Q: The target is an ACT domain-containing protein: MKVAEVLLKYGLRITQDGDVKCGDIRVPAVQIAEEAGVDRRAVDSTAETVLASDELRGIFSSLRPVPYLKGVAQQLNLGVIEILPTDAKKPGIISDVSGVISEFNVSIRQSLTDDPYFVGQPKLTVITSEPLSGDIIEALRDLPSVESVIVY

The starting binder is a 90-residue miniprotein: GRRVAELIIVIYYPDGTIVKLVPSPDNLKVGLKFLESLEKRVEKVKKIKVDEESLEAFIEDLEKNDDEEAIKLLEKIMEVVDRIEEKRRA

Backbone model:
């Protein structure tokens, strides 16, 4: 439900005690409820449901946040692109994109894909060790799996 | 709400794919370098469109902050865009 979507989106885990944490930092239920647009009691109910199911407990006990480098990439002289795939349902976009980038001897610092269950048109975000040249951007655009390349 | 000024330039290719440049005041060089590279290959370009609303907001932001270096870089970007469009139509 809406609470579970928030937990997945932000990498928030549920502890054995029913608390929600970002790593080891406790996240108050009222803040999760506000983000999810629900009553705080729905957060508590979600935690109870998760802990009562072996499968859900396994999933939600292991979530971790990952820092999103896009917002600081300019200060760190990193490259940032977003790839809109032609068909988000087909596998292989990460392999295709990373293959092109590696041919130009550029390192990837971070690669993040949207979850297609939560967004209508999922994107692949790639943060590289340096800004990408026009040759790399053109090579990425030439991939059959790529509809568009957004350069930041 | 607050907005961060971002310039939007869209390059359309004949096969239907696009490259969208979204530079900020502190990172205009990436977009400029791409456009300069594109100028050498104008036959590959179907159309370049600069989003007018984003350009107006971007200019206002640069002028409010007296960002002379970014203003000069923006002027170069627009000159390169103009040259690409002229060469493409010729």
């Amino acid at each position: 439900m809406k609470v579970a979507e928030v937990l997945l989106k932000y990498g928030l885990r549920i502890t054995q005690d029913g608390d929600v944490k970002c790593g080891d930092i406790r996240v108050p239920a009222v803040q999760i409820a506000e983000e999810a647009g629900v009553d705080r009691r729905a957060v508590d109910s979600t935690a109870e449901t998760v802990l009562a199911s072996d499968e859900l407990r396994g999933i939600f006990s292991s979530l971790r946040p990952v820092p999103y480098l896009k917002g600081v990439a300019q200060q760190l002289n990193l490259g940032v692109i977003e790839i809109l795939p032609t068909d988000a349902k087909k596998p292989g976009i990460i392999s295709d994109v990373s293959g092109v980038i590696s041919e130009f001897n550029v390192s990837i610092r971070q690669s993040l894909t949207d979850d297609p269950y939560f967004v209508g048109q999922p994107k692949l975000t790639v943060i590289t060790s340096e800004p990408l040249s026009g040759d790399i951007i053109e090579a990425l655009r030439d991939l059959p799996s790529v509809e568009s390349v957004i350069v930041y | 709400g607050r907005r961060v000024a971002e310039l939007i330039i869209v390059i359309y290719y004949p096969d239907g794919t696009i490259v969208k440049l979204v530079p900020s005041p502190d990172n205009l060089k990436v977009g400029l370098k791409f456009l300069e590279s594109l100028e050498k290959r104008v036959e590959k370009v179907k159309k370049i469109k600069v989003d007018e609303e984003s350009l107006e907001a971007f200019i206002e932001d640069l002028e409010k902050n007296d960002d002379e270096e970014a203003i000069k870089l923006l002027e170069k970007i627009m000159e390169v865009v103009d040259r690409i469009e002229e060469k493409r139509r010729a």

How does it sit?

A: Structures and outcomes here all come from computational prediction, not measurement. The binder's second strand pairs, through the backbone of Ile18, Lys20 and Val22, with target Glu147, Val149 and Val151. Binder Tyr13, Asp15 and Thr17 gather around target Arg141, with Tyr13 also hydrogen bonding to target Glu138. The binder's first helix rests Phe34 against target Gly134 and Ile137, and binder Arg41 forms a salt bridge with target Asp135.

Q: What does Y13E/V22L/R41Y do to the binder?

A: It scores far below the parent, the starting design, and yields no reliable pose. It alters the contacts with target Glu138 and Arg141, a paired strand residue and the salt bridge together, so the causes are entangled.

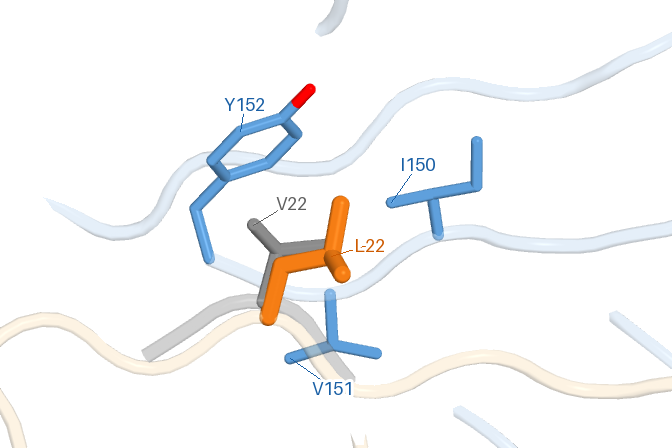
V22L beside target Ile150, Val151 and Tyr152, with the old side chain gray, the new one orange and target residues blue. In every panel, a dashed line is a polar contact in that particular model; only those that persist from model to model count as bonds in the text.

Q: And Y13E alone?

A: It is predicted to impair binding severely, again leaving the placement uncertain. A first-strand ring that lay against target Glu138 and Arg141 becomes a carboxylate, which Glu138 may repel.

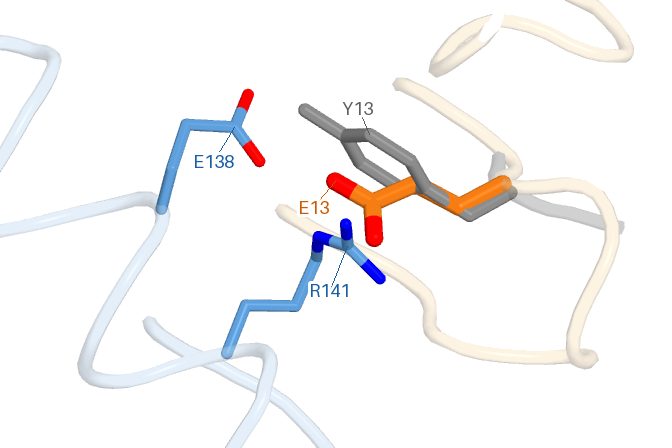
Y13E, overlaid on the parent's pose, with target Glu138 and Arg141.

Q: What about Y13N/F34Q/S37Q?

A: The calculation strongly disfavors it and settles on no pose. Besides losing Tyr13, the binder puts polar glutamines in its first helix, facing target Gly134 and Ile137. That plausibly suits a nonpolar patch poorly, though no substitution is isolated.

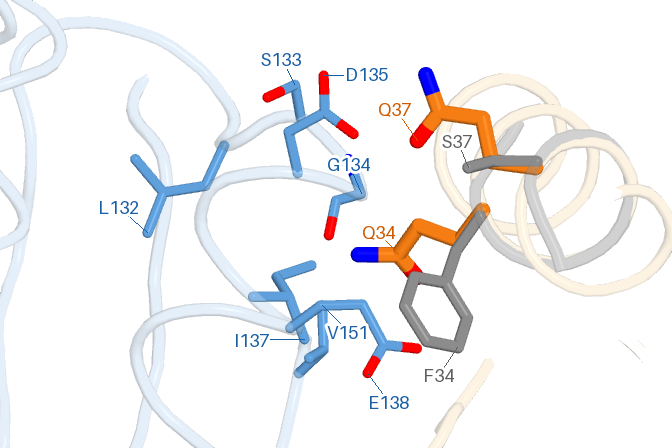
F34Q and S37Q, overlaid on the parent's pose, near target Gly134, Ile137 and Glu138.

Q: How does I18S fare?

A: Predicted affinity increases, and this mutant becomes the parent. Binder Ile18 merely rested against target Ser148, whereas serine hydrogen bonds to it and keeps the strand pairing. A small hydroxyl seems to suit this polar neighbor, even though binder Val30 eases away from target Pro131.

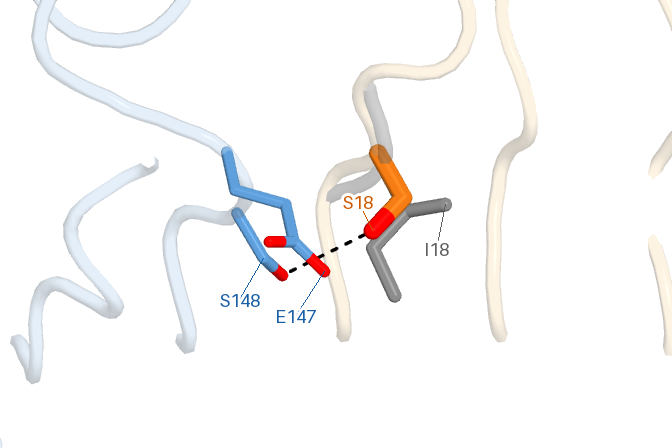
I18S with target Glu147 and Ser148.

Q: What comes of Y13S/D26Y/V30Q?

A: It is a poorer predicted binder than the I18S parent. Ser13 hydrogen bonds to target Arg141 but gives up Glu138, and binder Ser18 loses a backbone hydrogen bond to target Ser148. Loop residue Tyr26 and helix residue Gln30 gain contact with target Gln74 and Pro131, respectively, apparently without compensating.

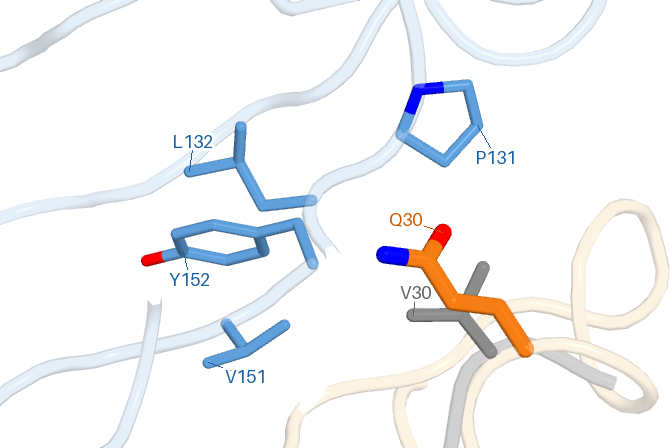
V30Q near target Pro131, Leu132, Val151 and Tyr152.

Q: And S18N/V19F/K20L/V22L?

A: Predicted affinity drops sharply, with no dependable pose. All these substitutions lie in the binder's pairing strand. Phenylalanine may crowd the spot Val19 fills against target Ile137 and Arg141, but any of them could contribute.

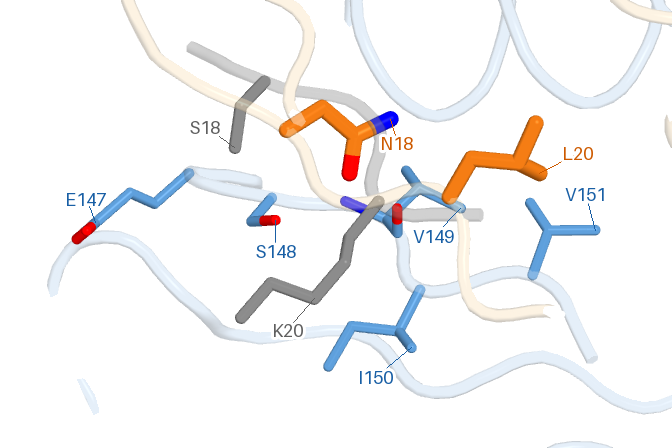
S18N and K20L, overlaid on the parent's pose, along target Glu147 to Val151.

Q: What about Y13H/S18Y/D26Y/L38R?

A: This mutant scores far below the parent. Binder Tyr18 still hydrogen bonds to target Ser148 but loses the backbone pairing with Glu147, suggesting a frayed strand. His13 contacts target Arg141 without Glu138, and Tyr26 only grazes target Gln74. Helix residue Arg38 gains a salt bridge to target Glu138, so a new charge pair guarantees nothing.

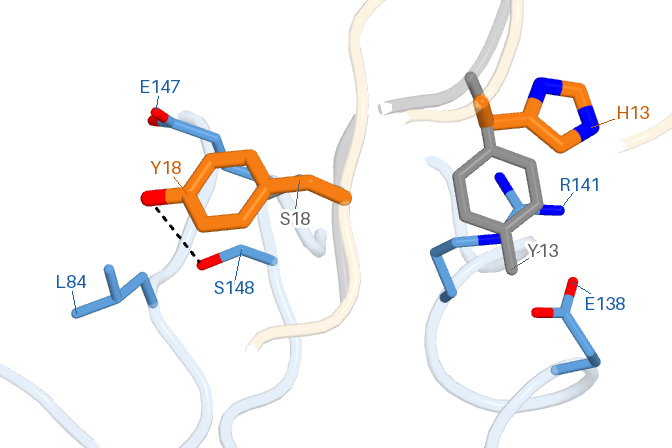
S18Y and Y13H with target Glu138, Arg141, Glu147 and Ser148.

Q: How does K20F/L21Y/D26N/V30M do?

A: It is predicted to impair binding. Binder Phe20 keeps the pairing and lies against target Ser148 and Ile150, but Tyr21 largely loses leucine's contact with target Val151, perhaps fitting less well. Met30 reaches target Ser133, while Asn26 stays marginal. Binder Asn27 also leaves target Gln74, and Ser18 loses a backbone bond to target Ser148.

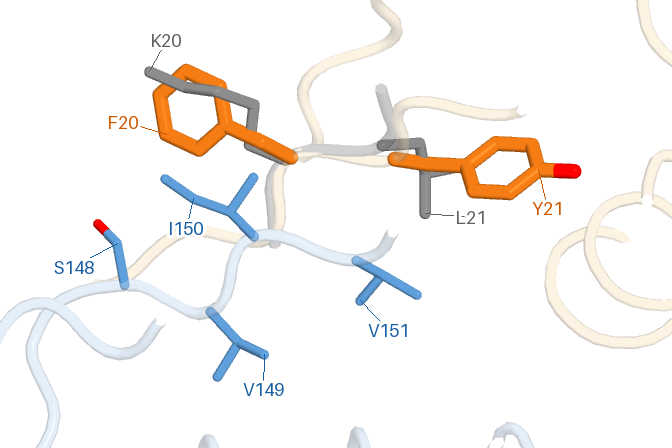
K20F and L21Y along target Ser148 to Val151.

Q: And Y13L/S18L/R41K?

A: It is heavily disfavored, and its placement is unresolved. The leucines cannot make the side-chain hydrogen bonds to target Glu138 and Ser148, which may matter. Lys41 keeps the positive charge, but whether it could reach target Asp135 is unknown.

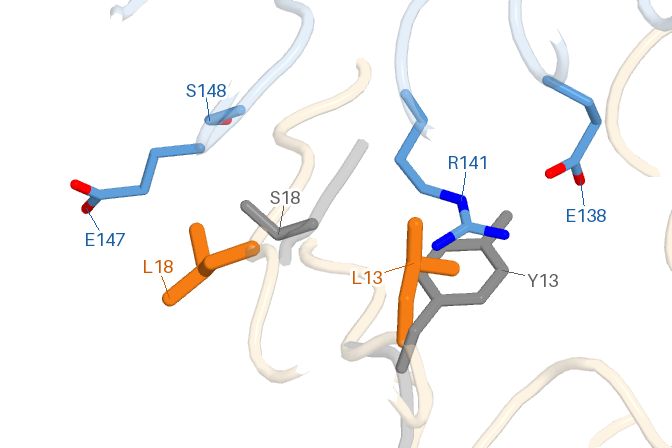
S18L and Y13L, overlaid on the parent's pose, near target Glu138, Arg141 and Ser148.

Q: What does V30Q/S37L/K49I do?

A: It scores above the parent and replaces it. In the binder's first helix, Gln30 presses against target Pro131, and Leu37 covers target Gly134, where serine had no steady contact. Glycine has no side chain, so leucine may fill the space above it. Ile49, in the third strand, has no lasting target contact. Binder Tyr13 lets go of target Glu138, and Asn27 of target Gln74. Credit cannot be assigned to one substitution.

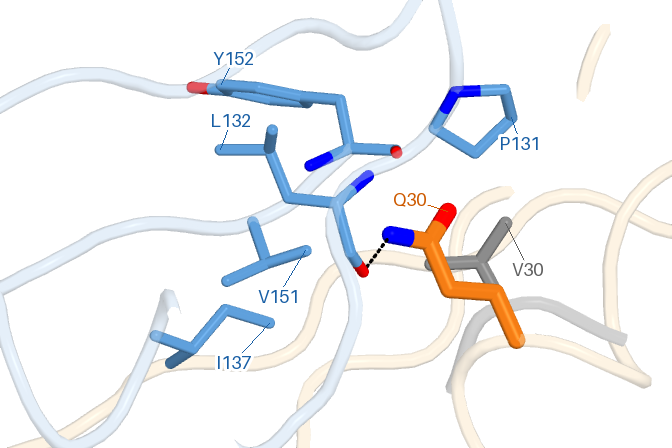
V30Q with target Pro131, Leu132, Ile137 and Val151.

Q: What about E6Y/L21E/V22N/K44I?

A: The result is a much poorer predicted binder, without a trustworthy pose. Loop residues Glu6 and Lys44 only brushed the target. The likelier cause is polar side chains replacing binder Leu21 and Val22, which lay against target Val151 and Tyr152.

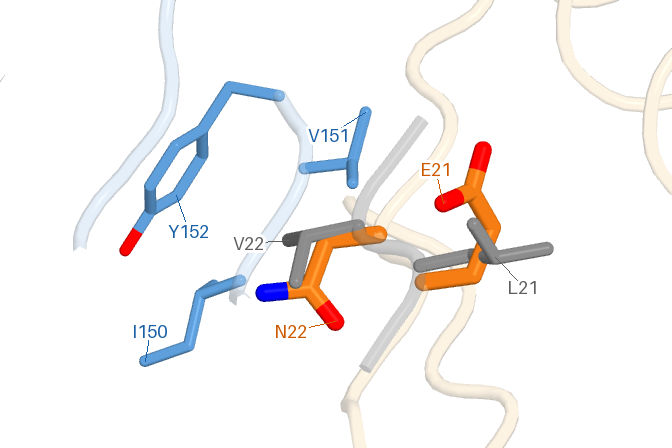
V22N and L21E, overlaid on the parent's pose, with target Ile150, Val151 and Tyr152.

Q: And K64R?

A: Predicted affinity is essentially unchanged, so the parent stays. This second-helix position keeps its charge and has no steady target contact either way. Binder Asn27 regains target Gln74, to no evident benefit.

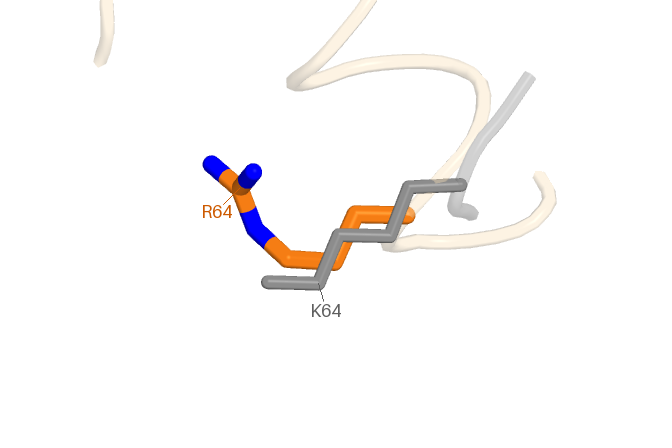
K64R, with no target residue near enough to draw.

Q: How does V10T/Y13S/G31M/L38M fare?

A: The calculation favors it, and it becomes the parent. In the first helix, Met31 reaches target Val151 and Tyr152, which glycine did not, and Met38 lies against target Glu138, which leucine only skimmed. Ser13 adds a hydrogen bond to target Arg141, while first-strand Thr10 makes no steady contact. Binder Asn27 gains target Tyr152, and binder Arg41 loses a salt bridge it had formed with target Glu138.

The flexible methionines plausibly fill gaps, though none of this is isolated. Y13S appeared earlier in a disfavored mutant, but here the parent's tyrosine had already left target Glu138, perhaps making it cheaper to replace.

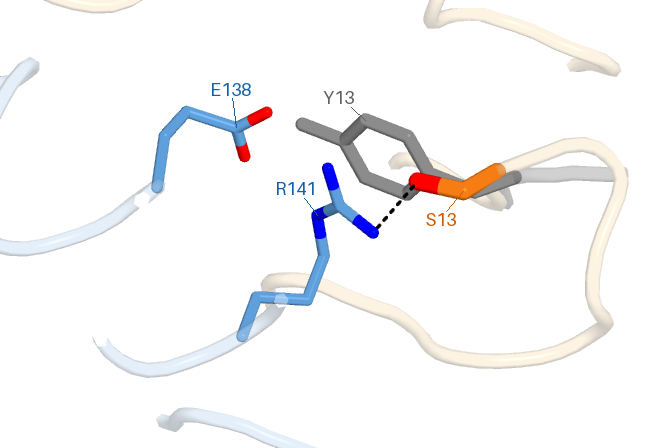
Y13S with target Glu138 and Arg141.

Q: What comes of T17S/D26Y/I84V?

A: It scores about level with the parent, which is kept. On the pairing strand, Ser17 retains threonine's hydrogen bond to target Arg141 but loses contact with Glu147. Tyr26 touches target Gln74 as aspartate did, and third-helix Val84 stays off the interface.

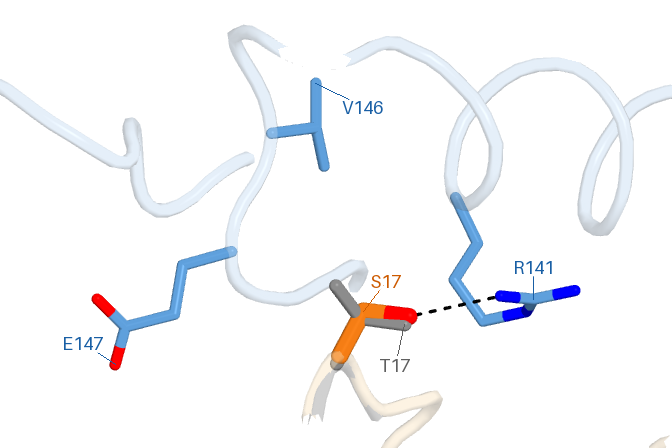
T17S with target Arg141, Val146 and Glu147.

Q: And S18H/V19I/K20F/F34Q?

A: Predicted affinity decreases greatly, and no convincing pose emerges. The binder's pairing strand grows bulkier, while its helix loses the ring covering target Gly134, Ile137 and Glu138. Either could be responsible.

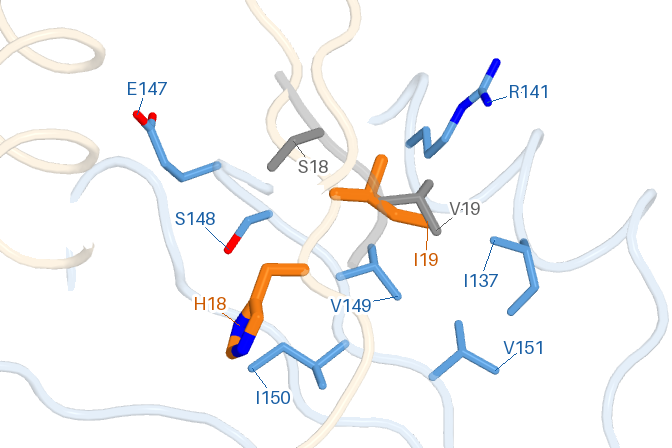
V19I and S18H near target Ile137, Arg141 and Ser148.

Q: Which design is best overall?

A: The one carrying V10T/Y13S/I18S/V30Q/G31M/S37L/L38M/K49I. It scores far above the start and has a confidently modelled interface, in which binder Gln30 hydrogen bonds to the backbone of target Leu132.

Its sequence is: GRRVAELIITIYSPDGTSVKLVPSPDNLKQMLKFLELMEKRVEKVKKIIVDEESLEAFIEDLEKNDDEEAIKLLEKIMEVVDRIEEKRRA

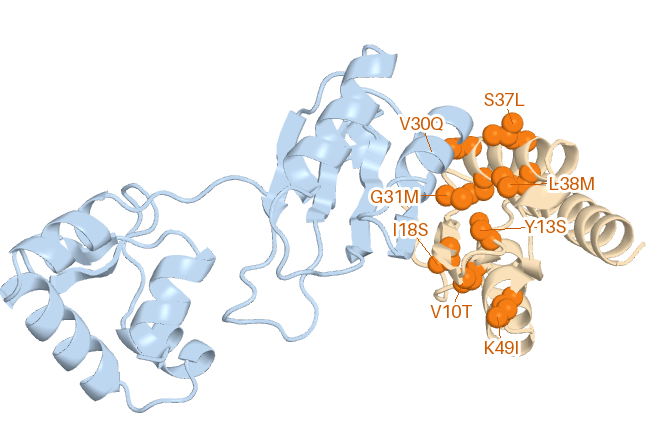
The final complex, with the target pale blue, the binder pale orange and side chains changed from the start as orange spheres.

Q: What does this target want from a binder?

A: The predictions favor a strand paired with target Glu147 to Val151 through binder positions 18, 20 and 22. Serine at 18, facing target Ser148, is the one gain shown by a lone substitution. The best design keeps aliphatic side chains at 19, 21 and 22, hydroxyls at 13 and 17 for target Arg141, and arginine at 41 for target Asp135. Its helix offers Gln30 to the target's loop and nonpolar Met31, Phe34, Leu37 and Met38 to the surface around target Gly134, Ile137, Glu138 and Val151.

The predictions clearly disfavor glutamate at 13 in the starting design. On weaker evidence from combined substitutions, they also argue against added bulk at 18 and 19 and polar residues at 21, 22 and 34.